# Side-chain swaps in a minibinder against a bacterial response regulator domain

The surface that the binder covers is built from two helical stretches and a loop of a bacterial response regulatory domain-containing protein. One stretch is largely nonpolar, while the loop leads into a second that carries polar and charged side chains. The minibinder has 66 residues and faces this surface with two helices and two strands.

Target sequence: MARKILIVDDEPSITVPLKFLMEQNRFDVMVVHSGEDALTAIEVFEPDLVLLDVMLPAVDGFQVCQSLRENPLRKNLKIVFLSAMTRDLDIAKGNTLGADAYITKPFSNAEVVRQVKDLLSG

Starting binder sequence: PSEEDLKIERFFLEKFEKAVKQRPEGMKDDEPLEVPLGDGVTILSYRETKEAVKAYKELIKKLEKQ

Here is the predicted structure of the unmutated complex.
Amino acid sequence: MARKILIVDDEPSITVPLKFLMEQNRFDVMVVHSGEDALTAIEVFEPDLVLLDVMLPAVDGFQVCQSLRENPLRKNLKIVFLSAMTRDLDIAKGNTLGADAYITKPFSNAEVVRQVKDLLSG
Amino acid sequence: PSEEDLKIERFFLEKFEKAVKQRPEGMKDDEPLEVPLGDGVTILSYRETKEAVKAYKELIKKLEKQ
Repeated sequence: MARKILIVDDEPSITVPLKFLMEQNRFDVMVVHSGEDALTAIEVFEPDLVLLDVMLPAVDGFQVCQSLRENPLRKNLKIVFLSAMTRDLDIAKGNTLGADAYITKPFSNAEVVRQVKDLLSG
Repeated sequence: PSEEDLKIERFFLEKFEKAVKQRPEGMKDDEPLEVPLGDGVTILSYRETKEAVKAYKELIKKLEKQ
């Protein structure tokens, strides 16, 4: 069965091209637009990897990541931030919370797909 | 970035630009616009599609400088 990718971002200019390119690369993709929906989708969809925007309304991406890492059933879930927040302190916070990678916007869709493949190949 | 990477990003720009150009006359910013992509169609608002065009132009310009 195809590996499962959850994309959490409320910008169609981000989610539409990524979903399309991920599906062309044989991934099964679900997209949600909020941190609350992300937490629900993770239980229902059971993704292998989450591409997680930090700047989300109400429950932000850092809070989602923290919640996921506090659950031992999700220790193998790959978490990759996609964020416009580029300061060293923001990147360090993502790493401290247990993210597997931090990708800054703007990014190449092709490069994101390659990073996802690398993280899931091990 | 490889030339193949740039080709991919230009593909997305072309799809968004074409959708904006071919939009119905008088379309309001919050109205849905069909963007053909591969064998399917995705739906974005006219505003979101215009923003995607701008974002992709900036992305491609950045990648070309690398």

All structures and effects on binding described here are computed predictions, and none has been measured at the bench.

At the outset, the binder's first helix lays I8, F11, F12 and F16 over target P17, F20 and L21, while its D5 and E9 reach target S108, N109, A110 and R114. Binder strand residues L37, T42 and L44 meet target F20, V16 and P12, respectively. The second helix runs from target P12 and S13 to the loop at P106 and F107. Each candidate applies a set of swaps to the running best, which is initially the starting binder.

## 1. Candidate E9I/F16N/L37I

E9I/F16N/L37I is predicted to be severely damaging. Isoleucine cannot make the side-chain hydrogen bonds that binder E9 forms with target S108 and N109, and asparagine replaces the ring that rests on target P17. The residue beside target F20 also changes shape. The candidate cannot be placed reliably, so its new contacts are unknown.

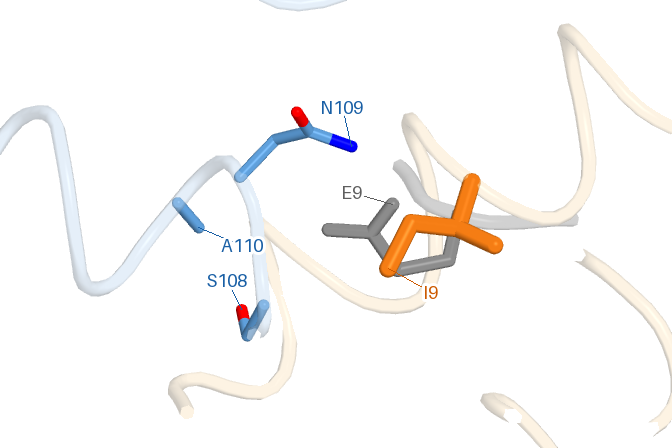
E9I overlaid on the earlier pose, with the old side chain gray, the new one orange and target S108, N109 and A110 blue. Here and below, any dashes link polar atoms that lie close in one sampled model; only those that persist from model to model count as bonds in the text.

## 2. Candidate E9S/K62Y/L63Y

With E9S/K62Y/L63Y, the modelled interface deteriorates sharply. The short serine loses the glutamate's hold on target S108 and N109, and binder D5 trades its salt bridge with target R114 for a hydrogen bond to S108. Binder Y62 settles against target P106 and Y63 bonds to the backbone of F107, but these gains apparently fail to compensate.

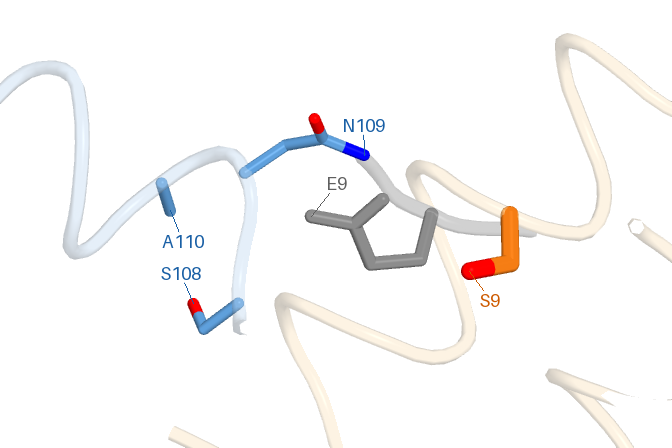
E9S beside target S108, N109 and A110.

## 3. Candidate E9L/F12M/E48I

E9L/F12M/E48I is predicted to bind far more weakly. Leucine removes the hydrogen-bonding group at binder position 9, flexible methionine replaces the ring spanning target P17 and F20, and branched isoleucine replaces the glutamate lying on target P12. No dependable arrangement of the complex emerges, and the three effects cannot be separated.

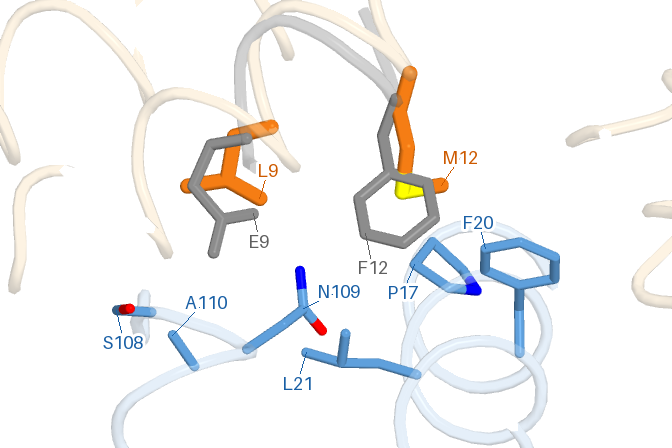
E9L and F12M superimposed on the earlier pose, near target P17, F20, S108 and N109.

## 4. Candidate E9H/F11Y/F12I

E9H/F11Y/F12I is predicted to weaken binding greatly. Histidine is polar but lacks glutamate's negative charge, tyrosine adds a hydroxyl beside target F20, and isoleucine removes a flat face from target P17 and F20. The binder's placement is uncertain. Every candidate so far replaces binder E9, which suggests that its hydrogen bonds matter, although other swaps always accompany the loss.

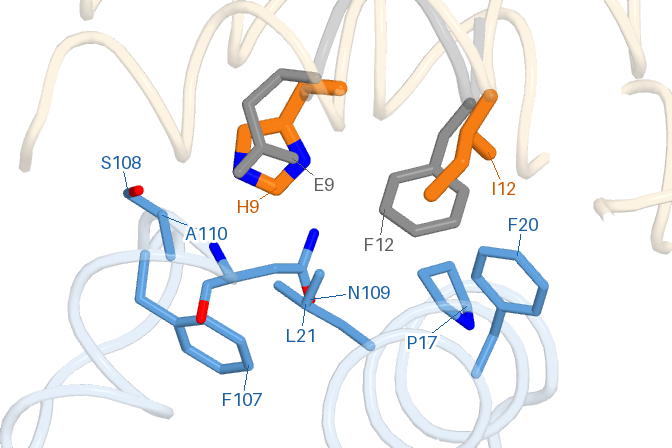
F12I and E9H laid onto the earlier pose, with target P17, F20, S108 and N109.

## 5. Candidate I8L/F11W/F16W

I8L/F11W/F16W is predicted to strengthen binding greatly, and all three swaps pass into the running best. Binder L8 touches target A110 as well as L21, W11 stays on target F20, and W16 covers target V16 in addition to P17. Elsewhere, binder F12, Y56 and K62 gain contact with target L21, S13 and P106, respectively, though E9 loses its hydrogen bond to target S108. The broader indole rings plausibly bury more of the nonpolar helix, but no swap can be credited alone.

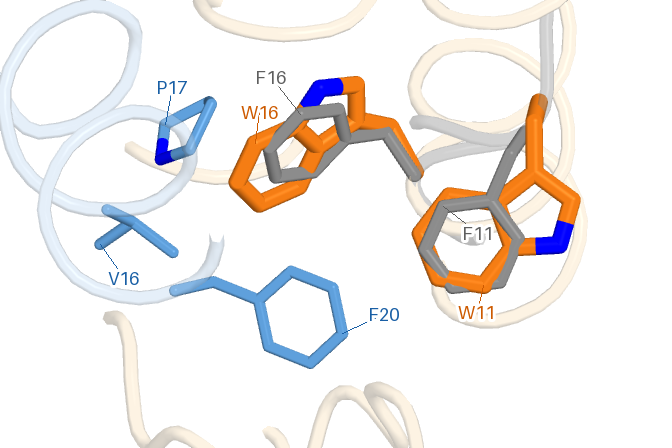
F16W and F11W with target V16, P17 and F20.

## 6. Candidate D5R/F12M/A52Y

The modelled interface deteriorates severely under D5R/F12M/A52Y. Arginine puts a positive charge where binder D5 pairs with target R114, although it also removes a negative charge near target E111. Methionine displaces the ring touching target P17, F20 and L21, and tyrosine adds bulk near target S13. Without a trustworthy pose, repulsion and crowding remain conjectures.

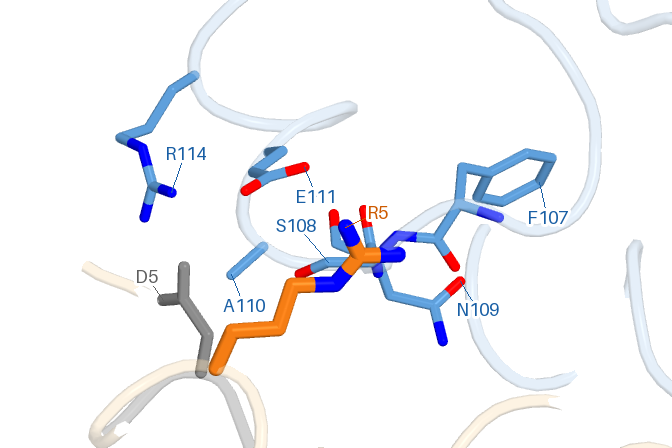
D5R overlaid on the earlier pose, near target A110, E111 and R114.

## 7. Candidate D5F/F12L/L44F

D5F/F12L/L44F is predicted to be highly damaging. Phenylalanine at binder position 5 cannot form the salt bridge to target R114, position 12 again loses its ring, and a larger residue replaces the leucine on target P12. The binding geometry is unresolved, but making the surface more hydrophobic is evidently insufficient in itself.

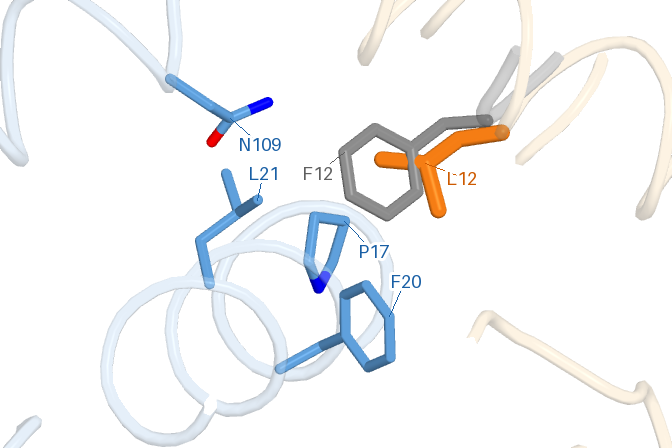
F12L placed on the earlier pose, among target P17, F20, L21 and N109.

## 8. Candidate W11F/W16L/L59K

Much weaker binding is predicted for W11F/W16L/L59K. Neither smaller replacement for tryptophan keeps a lasting contact, so these positions release target F20, V16 and P17. Binder K59 bonds to the backbone of target F107 instead of resting on P106, and binder Y56 leaves target S13. The result supports a role for large rings at 11 and 16, though the lysine may contribute to the loss.

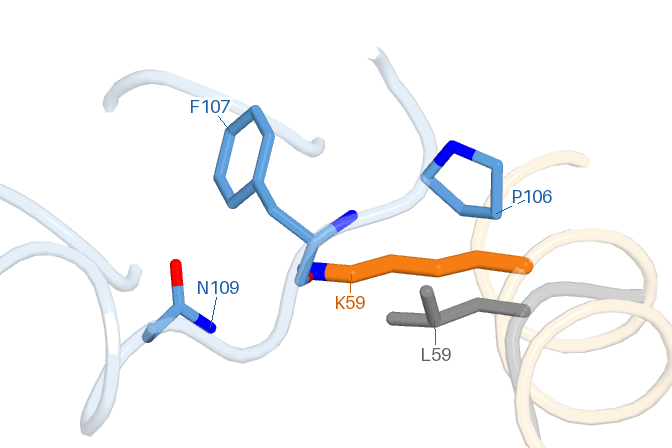
L59K beside target P106, F107 and N109.

## 9. Candidate D5N/L44F/E48M

D5N/L44F/E48M is predicted to weaken binding drastically. Asparagine preserves the size of binder D5 but removes the charge that complements target R114. The other swaps alter both residues lying against target P12. The complex is too uncertain to show whether lost charge or disturbed packing matters more.

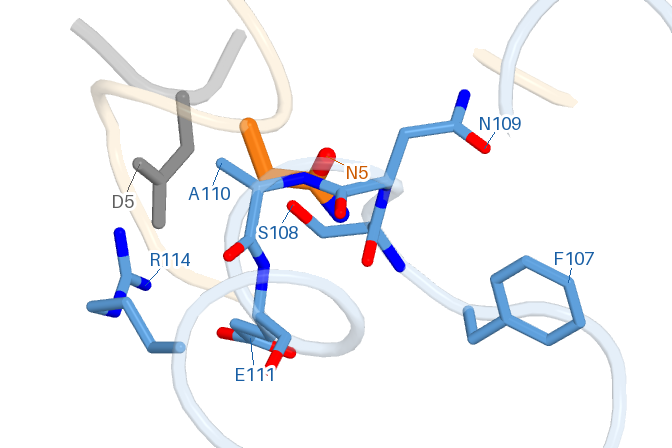
D5N superimposed on the earlier pose, with target A110, E111 and R114.

## 10. Candidate L37R/L44E/A52M

For L37R/L44E/A52M, the predicted damage is severe. The two strand leucines ordinarily lie on target F20 and P12, and charged replacements would be costly to bury against such nonpolar partners. Methionine also needs more room than alanine near target S13. These explanations rest on chemistry alone, since the candidate finds no convincing position on the target.

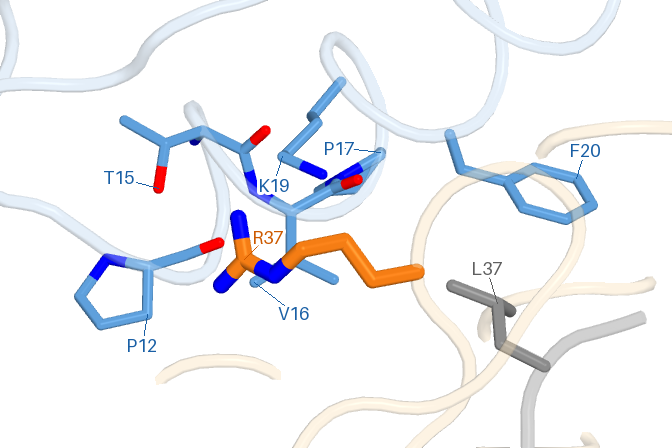
L37R laid onto the earlier pose, near target V16, K19 and F20.

## 11. Candidate E9N/Y56L/L63N

E9N/Y56L/L63N is predicted to bind much more weakly. Binder E9 and Y56 both hydrogen-bond to target N109, and the swaps shorten one and strip the polar group from the other. Binder L63, which lies against target F107 and S108, becomes polar. Disrupted bonding around N109 is a plausible cause, although there is no reliable structure to confirm it.

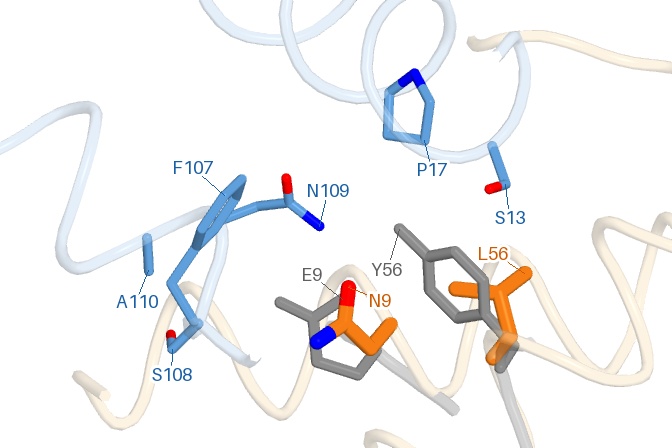
Y56L and E9N overlaid on the earlier pose, with target S13, P17, S108 and N109.

## 12. Candidate E48K/K62T/L63M

With E48K/K62T/L63M, the modelled interface deteriorates greatly. Binder K48 still lies on target P12, so the visible losses gather at the loop. Binder T62 fails to hold target P106, M63 leaves F107 and only grazes S108, and the unchanged L59 also loses P106. The second helix therefore appears to depend on its packing against this loop, though the charge reversal at 48 may also count.

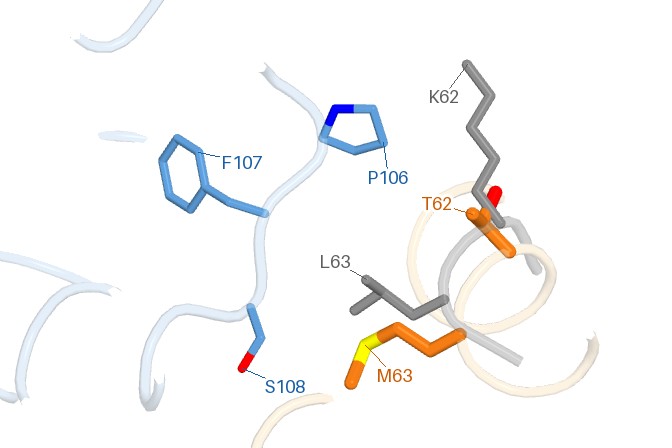
L63M and K62T beside target P106, F107 and S108.

## 13. Candidate Q22E/A52S/Y56Q

Q22E/A52S/Y56Q is predicted to be advantageous, and its three swaps join the running best. Binder S52 sits against target S13, which alanine only brushed, and a small polar side chain may suit that neighbour. Binder Q56 gives up tyrosine's contact with target P17 and its hydrogen bond to N109, and scarcely reaches S13. Binder E22 has no persistent partner on the target. The contacts explain the gain poorly, but they show that the tyrosine's hydrogen bond is dispensable in this setting.

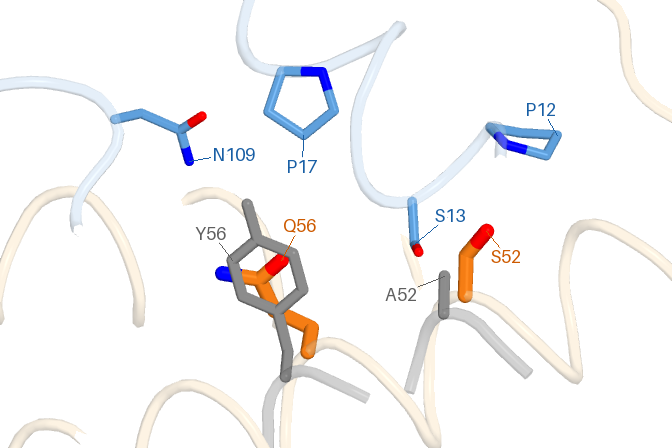
Y56Q and A52S with target P12, S13, P17 and N109.

## 14. Candidate L8I/Y46L/Q56F

L8I/Y46L/Q56F is predicted to be strongly damaging. Binder I8 only skims target L21 and A110, whereas leucine rests on L21. Binder F56 gains contact with target P17, and target F107 passes from binder L63 to L59, hinting at a shift of the second helix. Position 46 has no regular target contact before or after, so any effect there is probably indirect.

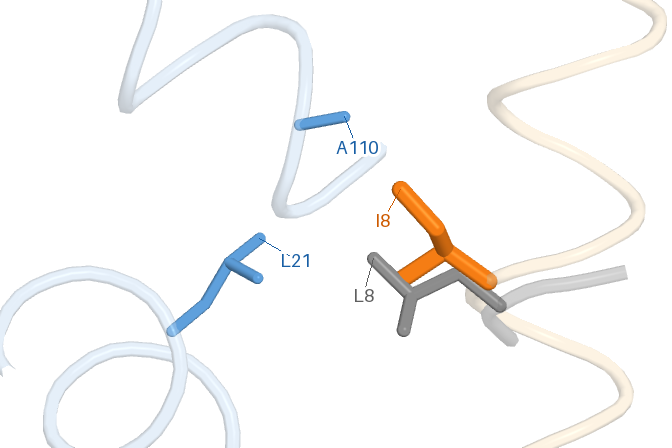
L8I beside target L21 and A110.

## 15. Candidate L8I/K54E/K62E

L8I/K54E/K62E is predicted to be tolerated, with essentially no change, and the running best is retained. Binder I8 again makes only glancing contact, while position 54 stays off the interface. Binder E62 lies on target P106 as lysine does, suggesting that side-chain length matters more there than charge. L8I alone is thus an unlikely explanation for the preceding loss.

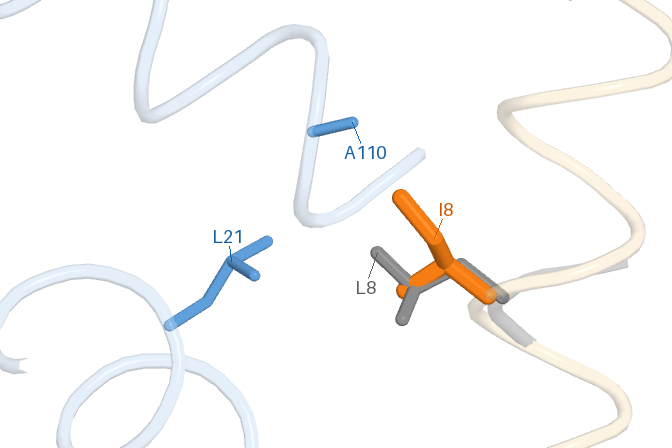
L8I shown with target L21 and A110.

## 16. Candidate W11F/Q56F/K62E

The modelled interface deteriorates steeply with W11F/Q56F/K62E. The smaller ring at binder position 11 hardly reaches target F20. Binder F56 again meets target P17 while L63 loses target F107, and E62 keeps its place on P106. Because K62E is tolerated in candidate 15, suspicion falls on the two phenylalanines.

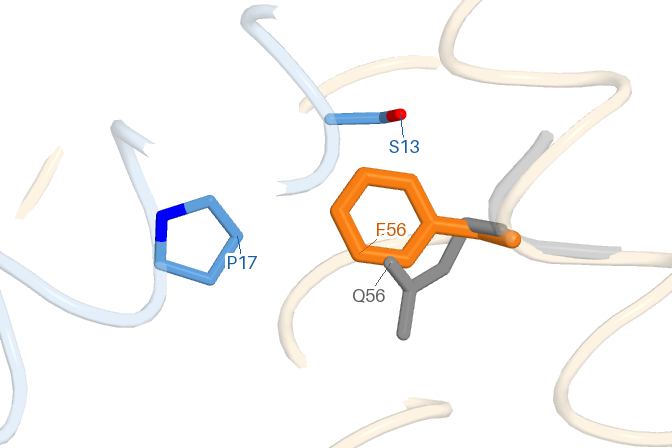
Q56F beside target S13 and P17.

## 17. Candidate Q56F/K62E/K65A

Q56F/K62E/K65A is predicted to weaken binding. Binder F56 gains target P17 as W16 loses it, so the added ring may compete with the tryptophan. Binder E62 maintains contact with target P106, and position 65 has no lasting contact in either form. Q56F is the likeliest cause, although it is not isolated.

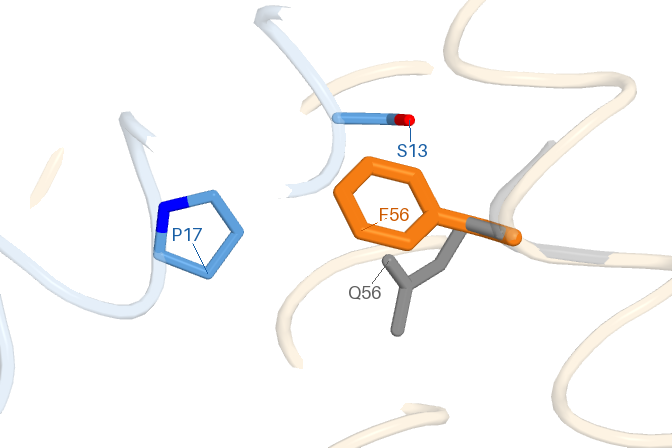
Q56F with target S13 and P17.

## 18. Candidate W11F/G40K/Q56F

W11F/G40K/Q56F is predicted to bind more weakly. Binder K40 forms a new salt bridge with target E23, D5 regains target A110, and F56 lies on target S13 and P17. However, binder F11 only brushes target F20, and W16 again loses P17. The decline is smaller than in candidate 16, which shares both phenylalanines. The salt bridge may soften it, but the two candidates also differ at position 62.

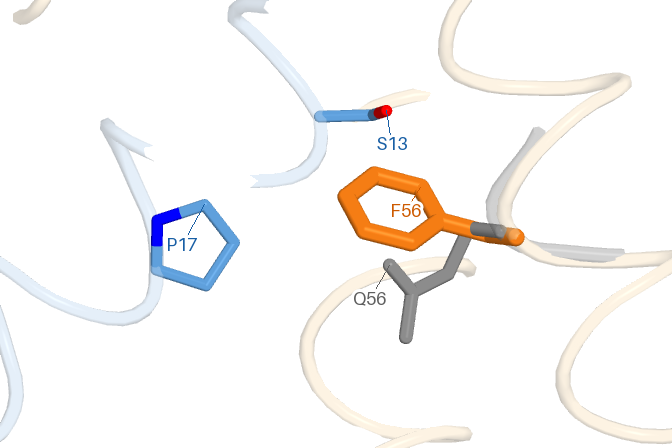
Q56F near target S13 and P17.

## What the target wants from a binder

The best design overall is candidate 13, which carries I8L/F11W/F16W/Q22E/A52S/Y56Q. It is predicted to bind far more tightly than the starting binder, and its interface is modelled with confidence.

Final binder sequence: PSEEDLKLERWFLEKWEKAVKERPEGMKDDEPLEVPLGDGVTILSYRETKESVKAQKELIKKLEKQ

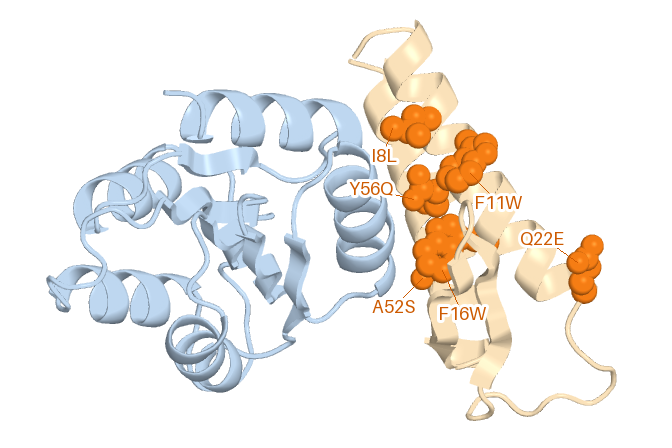
The final complex, with the target pale blue, the binder pale orange and the side chains that differ from the start as orange spheres.

The predictions favor broad aromatic cover of target V16, P17 and F20, supplied by binder W11, F12 and W16. Leucines at binder positions 8, 37 and 44 extend this cover over target L21, F20 and P12. At the polar edge, the favored designs keep binder D5 paired with target R114 and E9 hydrogen-bonded to target N109. Against the loop from target P106 to S108, they keep binder L59 and L63, with a long side chain of either charge at 62. Near target S13, they carry serine at 52 and glutamine at 56.

The same predictions disfavor shrinking the rings at binder positions 11 and 16, replacing F12 with an aliphatic residue, removing either acid at 5 or 9, and putting charge or extra bulk in place of the strand leucines. Large residues at 52 and phenylalanine at 56 also appear only in poorer candidates, even though the latter adds a contact of its own. Because every swap is made alongside others, these preferences are best supported as combinations, and the share of each position remains an inference.